The surface this binder covers, on a phage tail assembly protein from Xanthobacter, is built around a helical stretch near the target's C-terminus. Flanking it are the N-terminal strand with its adjoining loop and a pair of strands from the middle of the chain. The binder is a nanobody of 117 residues. All structures here are computed, and every change in binding is a prediction, not a measurement.

Target sequence, possibly one domain of the full protein: MASTTITLDEPVLGHGGEIRTLTVREPKGHEFFEFGEPFSHARNPDGTIYSIEIDGVLKKYVAACVENAGEPELMRLCLADAMAVKDAVLGFFTGARLKNSAKSATS

Starting nanobody: QVQLQESGGGLVQPGGSLRLSCAASGFTFSTASMRWYRQAPGEEREFVAFINSSGKVTNYADSVKGRFTISRDNGKNTLYLQMNSLKPEDTAVYFCVAILDLVVVSWGQGTQVTVSS

Folding the sequences together gives this model.
Amino acid sequence: MASTTITLDEPVLGHGGEIRTLTVREPKGHEFFEFGEPFSHARNPDGTIYSIEIDGVLKKYVAACVENAGEPELMRLCLADAMAVKDAVLGFFTGARLKNSAKSATS
Amino acid sequence: QVQLQESGGGLVQPGGSLRLSCAASGFTFSTASMRWYRQAPGEEREFVAFINSSGKVTNYADSVKGRFTISRDNGKNTLYLQMNSLKPEDTAVYFCVAILDLVVVSWGQGTQVTVSS
């Protein structure tokens, strides 16, 4: 299972001492079935497709996929570090979609 | 127009190094996440590396971890891949990919890397 390590700009204090890094694992298939998509697709007037984040769902993935910190520590992250955690989670979803598209491509 | 142009590929001996560049234009580079992919003849495109918009978050395929480093310079609108300890199995066309608003907005044309074997 893939994981991403984030070095915090501003370490936070956890129950076992200071946390300087967070480990974010790739979401599991059963979590996807339970929580759903962390973003939705929308259509521009010209017919092109773009994606909109669904904050309530993303929060569930953050809680599940950050392995070495709980909600108290996550709530104390500075903005830059919180955005990095979000980017790591969303990066796994974008990667999974690209992987599936690459398997069906014949070029 | 969104454009991505890879450069820096070439022929190198096993154990050698190359640095790939991907010049971006036509979109706000600093807000896009970026990826490197590679494709050997007859193979599917394979993930190599990921970097988020700020450069703070990176991730790598296991096959390149410890040997390759992804980086970006948002001031120059350029993505990089430093490739060290190159092996014959790294031979492929390397592509950069830009992702804006969680949607792929462009693929580069690719640059050939050949590790002589």

Residues are numbered sequentially along each chain, without an antibody numbering scheme. Each trial makes one substitution in the nanobody and is compared with the parent sequence, the best design up to that point.

The first trial is Ile99→Glu in CDR3, where the isoleucine rests against the target's helical Thr94. The substitution is predicted to be beneficial, and Glu99 enters the parent sequence. Glutamate keeps the packing and adds a hydrogen bond to Thr94. Elsewhere, the binder's Arg35 also bonds to Thr94, its Val57 meets target Ile6, and its Thr58 backbone bonds to target Thr4. Threonine offers both a methyl and a hydroxyl, so a partner that can use the hydroxyl probably suits it better.

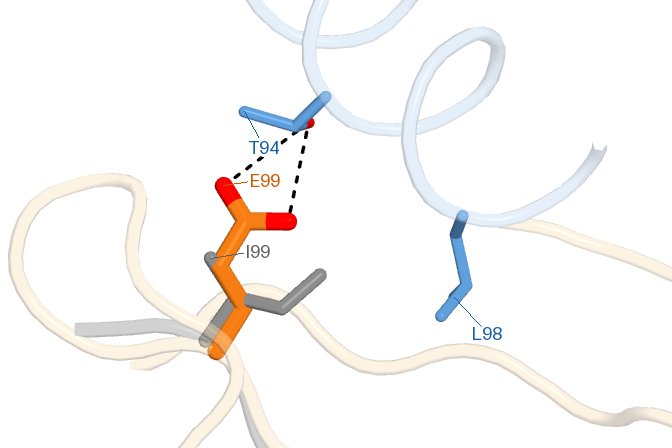
Ile99→Glu beside target Thr94 and Leu98, with the old side chain gray, the new one orange and target residues blue, as in all the close-ups. Here and below, any dashes link polar atoms that lie close in one sampled model; the text counts only contacts that most of the models share.

In CDR2, Asn52 lies against the target's Asp87 and hydrogen-bonds to it. With Asn52→Lys, the design ranks far worse. No reliable binding mode emerges, so there are no new contacts to read. Although lysine looks like a natural partner for aspartate, it may be too long for a spot that asparagine already spans.

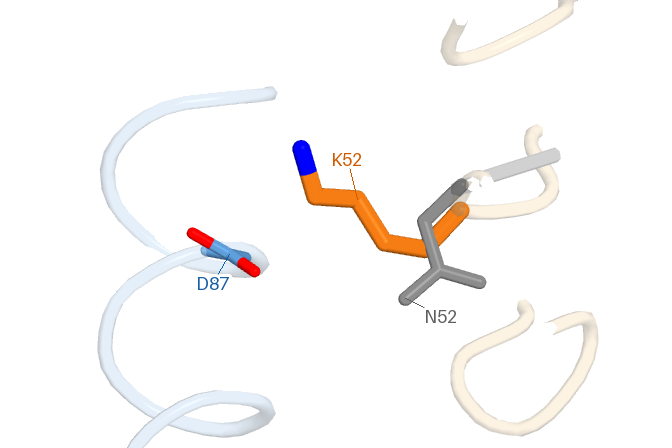
Asn52→Lys with target Asp87.

Asn59→Thr alters a CDR2 residue that only grazes the target's Ala2, Ser3, Thr4 and Phe92. The variant scores below the parent sequence. Yet threonine packs against Ala2, Ser3 and Phe92 and hydrogen-bonds to Thr4, while the binder's Asp62 picks up target Met1. The backbone bond from binder Thr58 to target Thr4 disappears, and may be worth more than new contacts near a chain end that is probably mobile.

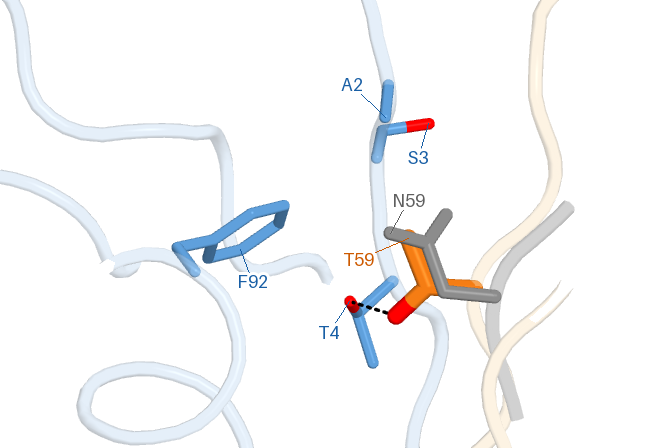
Asn59→Thr with target Ala2, Ser3, Thr4 and Phe92.

Glu99→Pro replaces the side chain that packs and hydrogen-bonds at the target's Thr94. The calculation strongly disfavors it and cannot place the binder with confidence. Proline has no group to make that side-chain bond, and its ring restricts the backbone, which could distort the base of CDR3.

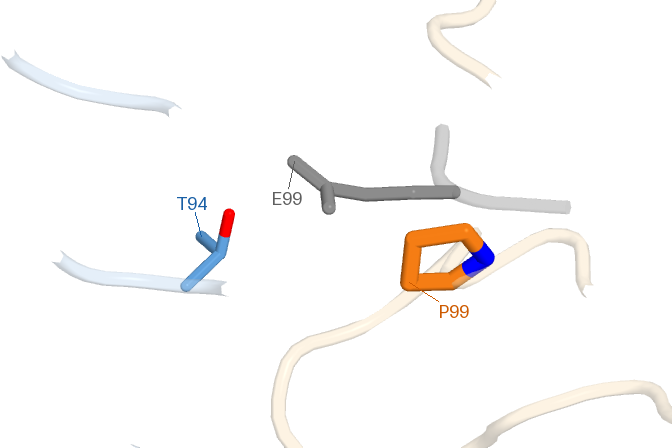
Glu99→Pro, laid onto the parent's pose, with target Thr94.

The binder's Phe50, in CDR2, covers Gly91 of the target helix. Phe50→Pro is expected to reduce affinity sharply, and the modelled complex has no dependable arrangement. Losing the ring would uncover the glycine, and proline, lacking a backbone NH, may also disturb the nanobody strand that carries it.

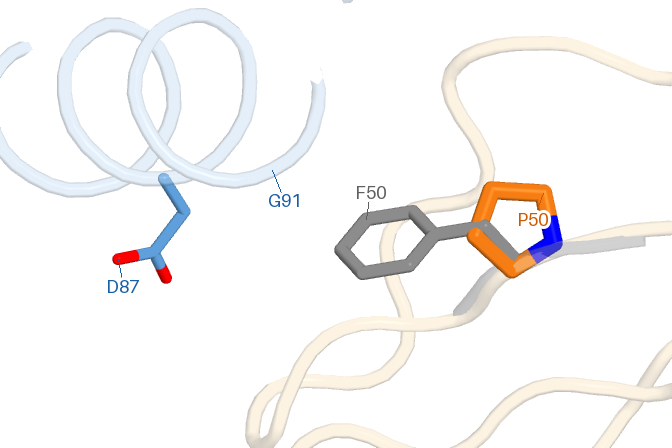
Phe50→Pro, laid onto the parent's pose, with target Asp87 and Gly91.

Asn59→Met returns to the asparagine that skims the target's N-terminal residues and Phe92. This design ranks better, and Met59 is carried forward. Methionine packs against target Thr4, Ala88, Gly91 and Phe92, bridging the N-terminal strand and the helix. A long, flexible, nonpolar side chain plausibly fills this largely hydrophobic recess in a way that neither asparagine nor threonine can.

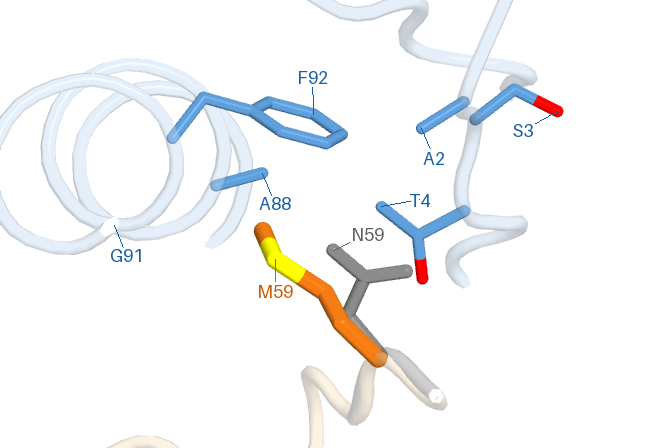
Asn59→Met with target Ala2, Ser3, Thr4, Ala88, Gly91 and Phe92.

Next, Met59→Asp puts a short acid in place of that bridge between the target's Thr4 and its helix. The substitution is predicted to be strongly deleterious. Aspartate touches only Thr4, giving up Ala88, Gly91 and Phe92. The likely costs are the lost packing and a charge held close to nonpolar surface.

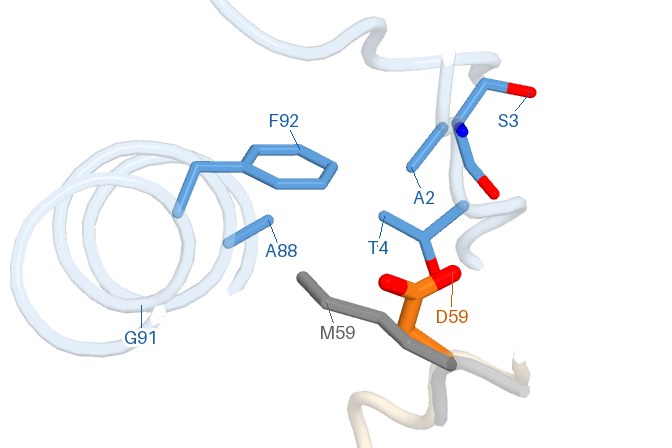
Met59→Asp with target Ala2, Ser3, Thr4, Ala88, Gly91 and Phe92.

Val105, late in CDR3, has no consistent contact with the target. Val105→Phe is expected to enhance affinity and joins the parent sequence. The ring reaches target Thr94 and Leu98, one helical turn apart. Its neighbors on the binder adjust: Val104 leaves Leu98, Val103 meets target Phe39, and Asp101 packs on target Tyr50 and exchanges a backbone hydrogen bond to target Ser51 for a side-chain one. The gain probably comes from covering more of the helix, though the rearranged loop may contribute.

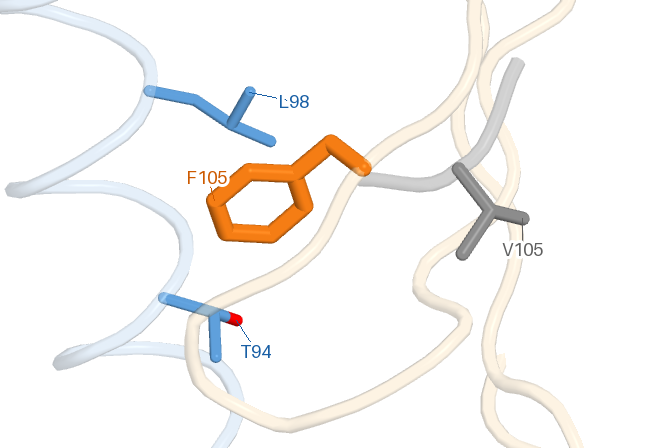
Val105→Phe with target Thr94 and Leu98.

Ser53→Lys lengthens a CDR2 residue that just brushes the target's Asp87. The change is predicted to be neutral, so serine stays. Lysine does form a salt bridge with Asp87, and the binder's Phe105 gains contact with target Arg97. An ion pair at the edge of an interface competes with water and ties down a flexible side chain, which may cancel its benefit.

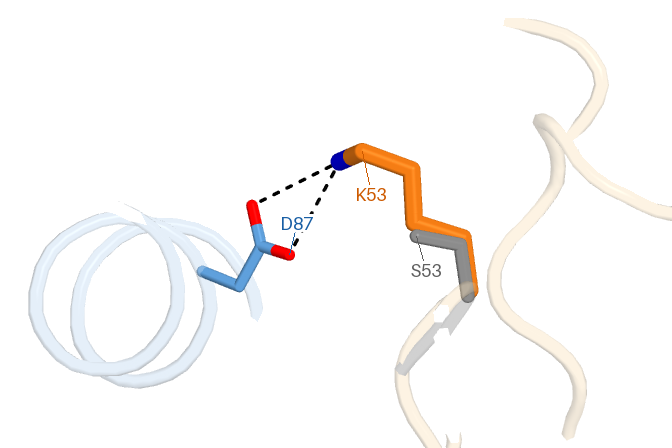
Ser53→Lys with target Asp87.

Phe50→Leu swaps the binder's aromatic ring over target Gly91 for a smaller aliphatic group. It ranks worse than the parent sequence. Leucine makes only glancing contact with Gly91. Because glycine has no side chain, the binder must supply the bulk here, and a broad ring appears to do that better than leucine or proline.

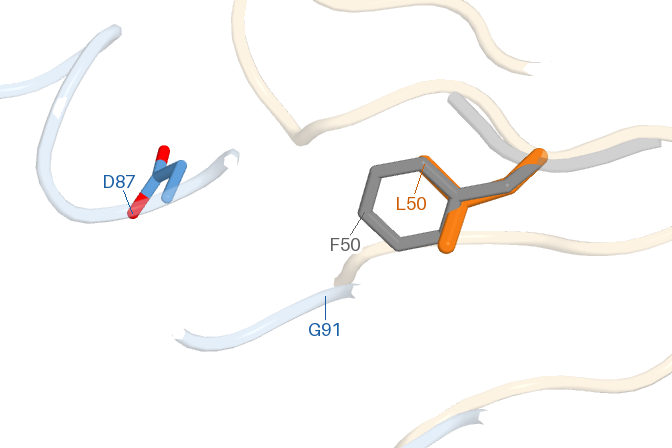
Phe50→Leu with target Asp87 and Gly91.

Glu99→Leu puts a nonpolar residue where glutamate both touches and hydrogen-bonds to the target's Thr94. The calculation disfavors it. Leucine keeps the packing without the bond, and the binder's Asp101 loses its side-chain bond and packing at target Ser51, gaining a backbone bond instead. Since isoleucine, proline and leucine all trail glutamate, the polar interaction seems to matter at this position.

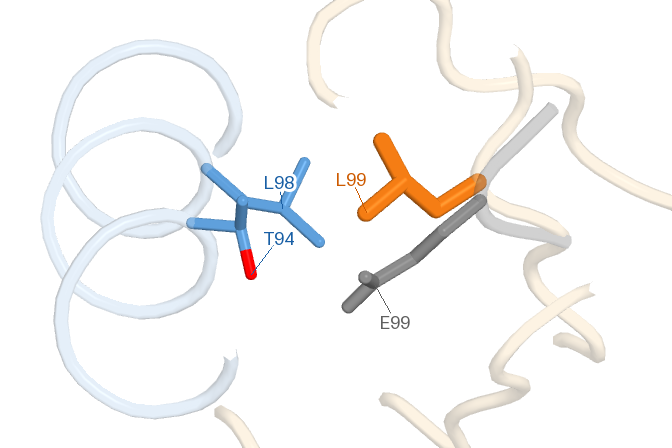
Glu99→Leu with target Thr94 and Leu98.

In CDR1, Thr31→Arg changes a residue with no lasting hold on the target. The variant scores about level with the parent sequence and is not kept. Arginine finds no steady partner either, presumably because this position lies outside the interface.

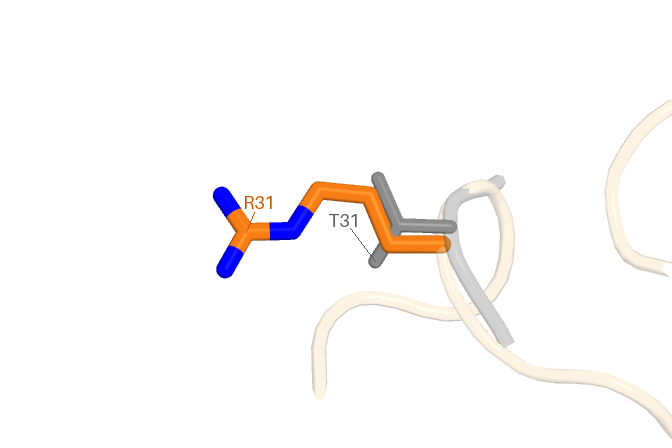
Thr31→Arg, with no target residue near enough to be drawn.

Asn52→Tyr brings an aromatic ring to the binder position that packs and hydrogen-bonds at target Asp87. Predicted affinity falls steeply. Tyrosine makes the same kinds of contact with Asp87, so the contacts alone do not explain the loss. Taken with the lysine result, it suggests that this site has little tolerance for a larger side chain.

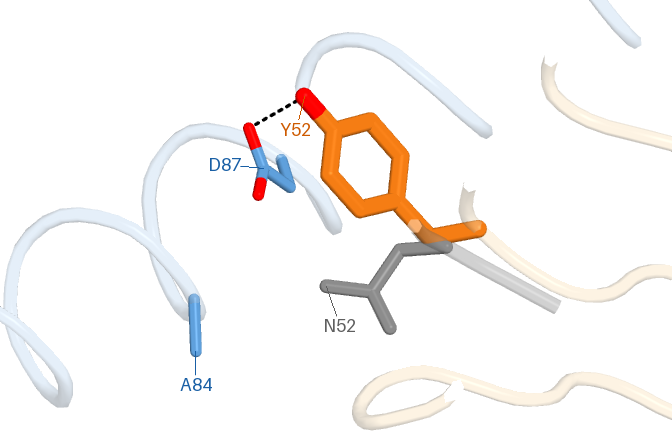
Asn52→Tyr with target Ala84 and Asp87.

Thr58 in CDR2 bonds to the target's Thr4 through its backbone. Thr58→Ser ranks about the same, and threonine is retained. Serine preserves the bond, although a distant contact between binder Val103 and target His41 lapses. A main-chain interaction probably has little need of the methyl group that was removed.

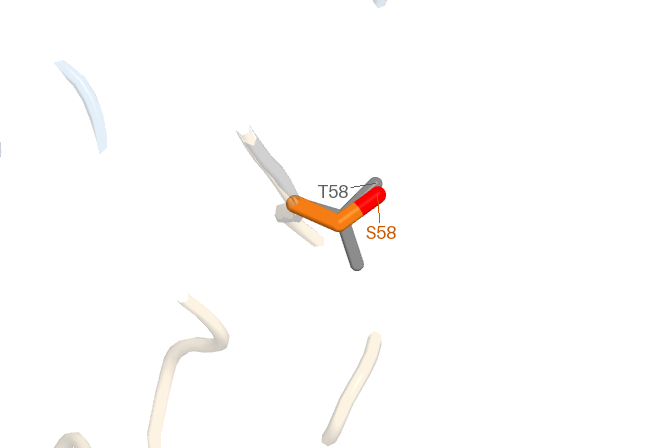
Thr58→Ser, with no target residue near enough to be drawn.

Asp101→Glu extends a CDR3 acid that packs against the target's Tyr50 and Ser51 and hydrogen-bonds to the side chain and backbone of that serine. The calculation is indifferent, leaving aspartate in place. Glutamate keeps those bonds, adds one from its own backbone to Ser51, and packs on target Ile49 and Tyr50. This strand seems able to accept a carboxylate at either length.

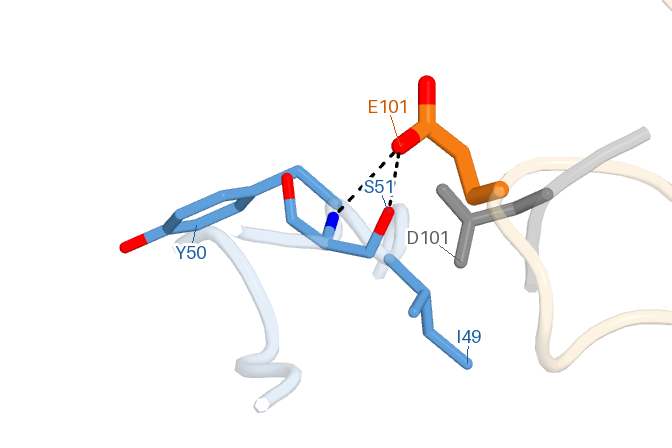
Asp101→Glu with target Ile49, Tyr50 and Ser51.

The binder's Arg35, in CDR1, hydrogen-bonds to the target's Gly91 backbone and to Thr94, and lies against Leu98. Arg35→Lys scores far below the parent sequence. Lysine keeps the Thr94 and Leu98 contacts but loses the Gly91 bond, and new packing of binder Val103 on target Ile49 and Tyr50 does not compensate. Charge is unchanged, so the likely difference is arginine's broad guanidinium group, which can donate hydrogen bonds in several directions at once.

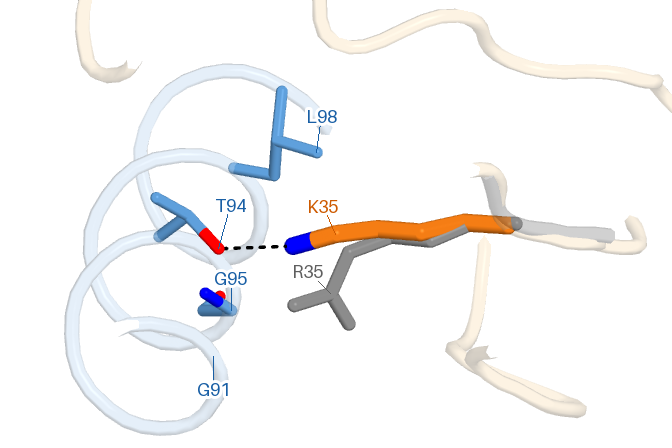
Arg35→Lys with target Gly91, Thr94, Gly95 and Leu98.

Leu102→Asn makes a polar residue of the CDR3 leucine nestled among the target's Phe39, Ser51, Leu90 and Thr94. It is predicted to be deleterious. Asparagine still touches Phe39 and hydrogen-bonds to Ser51, but it loses Leu90 and Thr94. The new bond apparently cannot repay the lost hydrophobic packing between the strands and the helix.

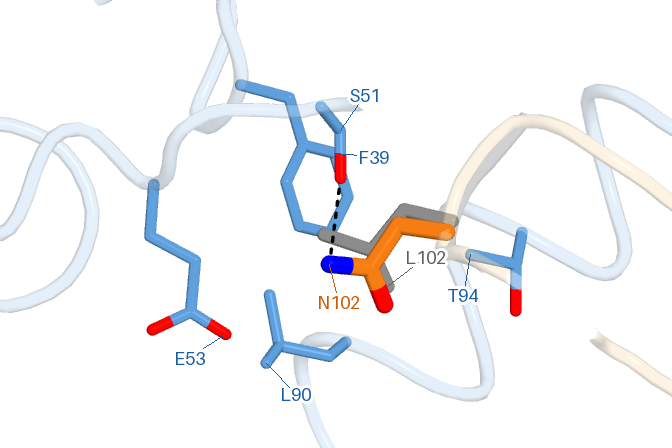
Leu102→Asn with target Phe39, Ser51, Glu53, Leu90 and Thr94.

The best design overall carries Asn59→Met, Ile99→Glu and Val105→Phe. It ranks far better than the starting nanobody, and its interface is predicted with confidence.

Final nanobody: QVQLQESGGGLVQPGGSLRLSCAASGFTFSTASMRWYRQAPGEEREFVAFINSSGKVTMYADSVKGRFTISRDNGKNTLYLQMNSLKPEDTAVYFCVAELDLVVFSWGQGTQVTVSS

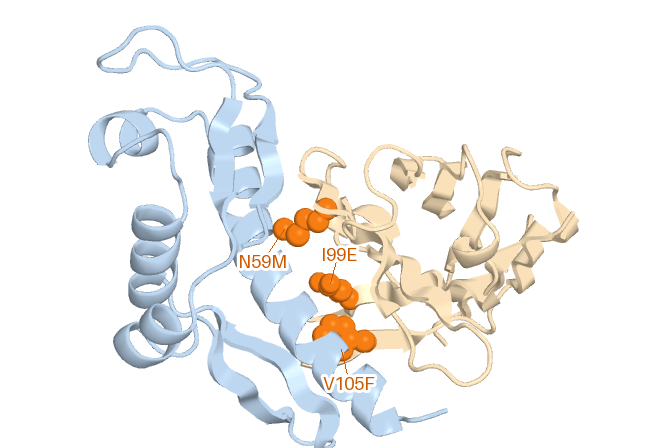
The whole final complex, with the target pale blue, the binder pale orange and the side chains that differ from the start shown as orange spheres.

The predictions favor a binder that follows the target helix from Asp87 to Leu98 and matches its chemistry at each step. On the binder, that means a compact asparagine at 52 against target Asp87, a phenylalanine at 50 over Gly91, an arginine at 35 reaching the Gly91 backbone and Thr94, and a glutamate at 99 bonded to Thr94. Nonpolar bulk is favored alongside: binder Met59 by target Ala88 and Phe92, binder Leu102 between target Phe39 and Leu90, and binder Phe105 over target Thr94 and Leu98. At the margins, either acid at binder position 101 serves target Ser51, and either threonine or serine at 58 supports the backbone bond to target Thr4. The binder's Lys56 also pairs with target Asp9 and Asp81, though no trial tests its importance.

The calculations argue against proline at binder positions 50 and 99, larger residues at 52, short polar ones at 59 and 102, leucine at 50 or 99, and lysine in place of Arg35. Added positive charge at 31 or 53 brings no predicted gain. What they reward on this target is filling the nonpolar spaces along the helix while keeping well-placed hydrogen bonds to it.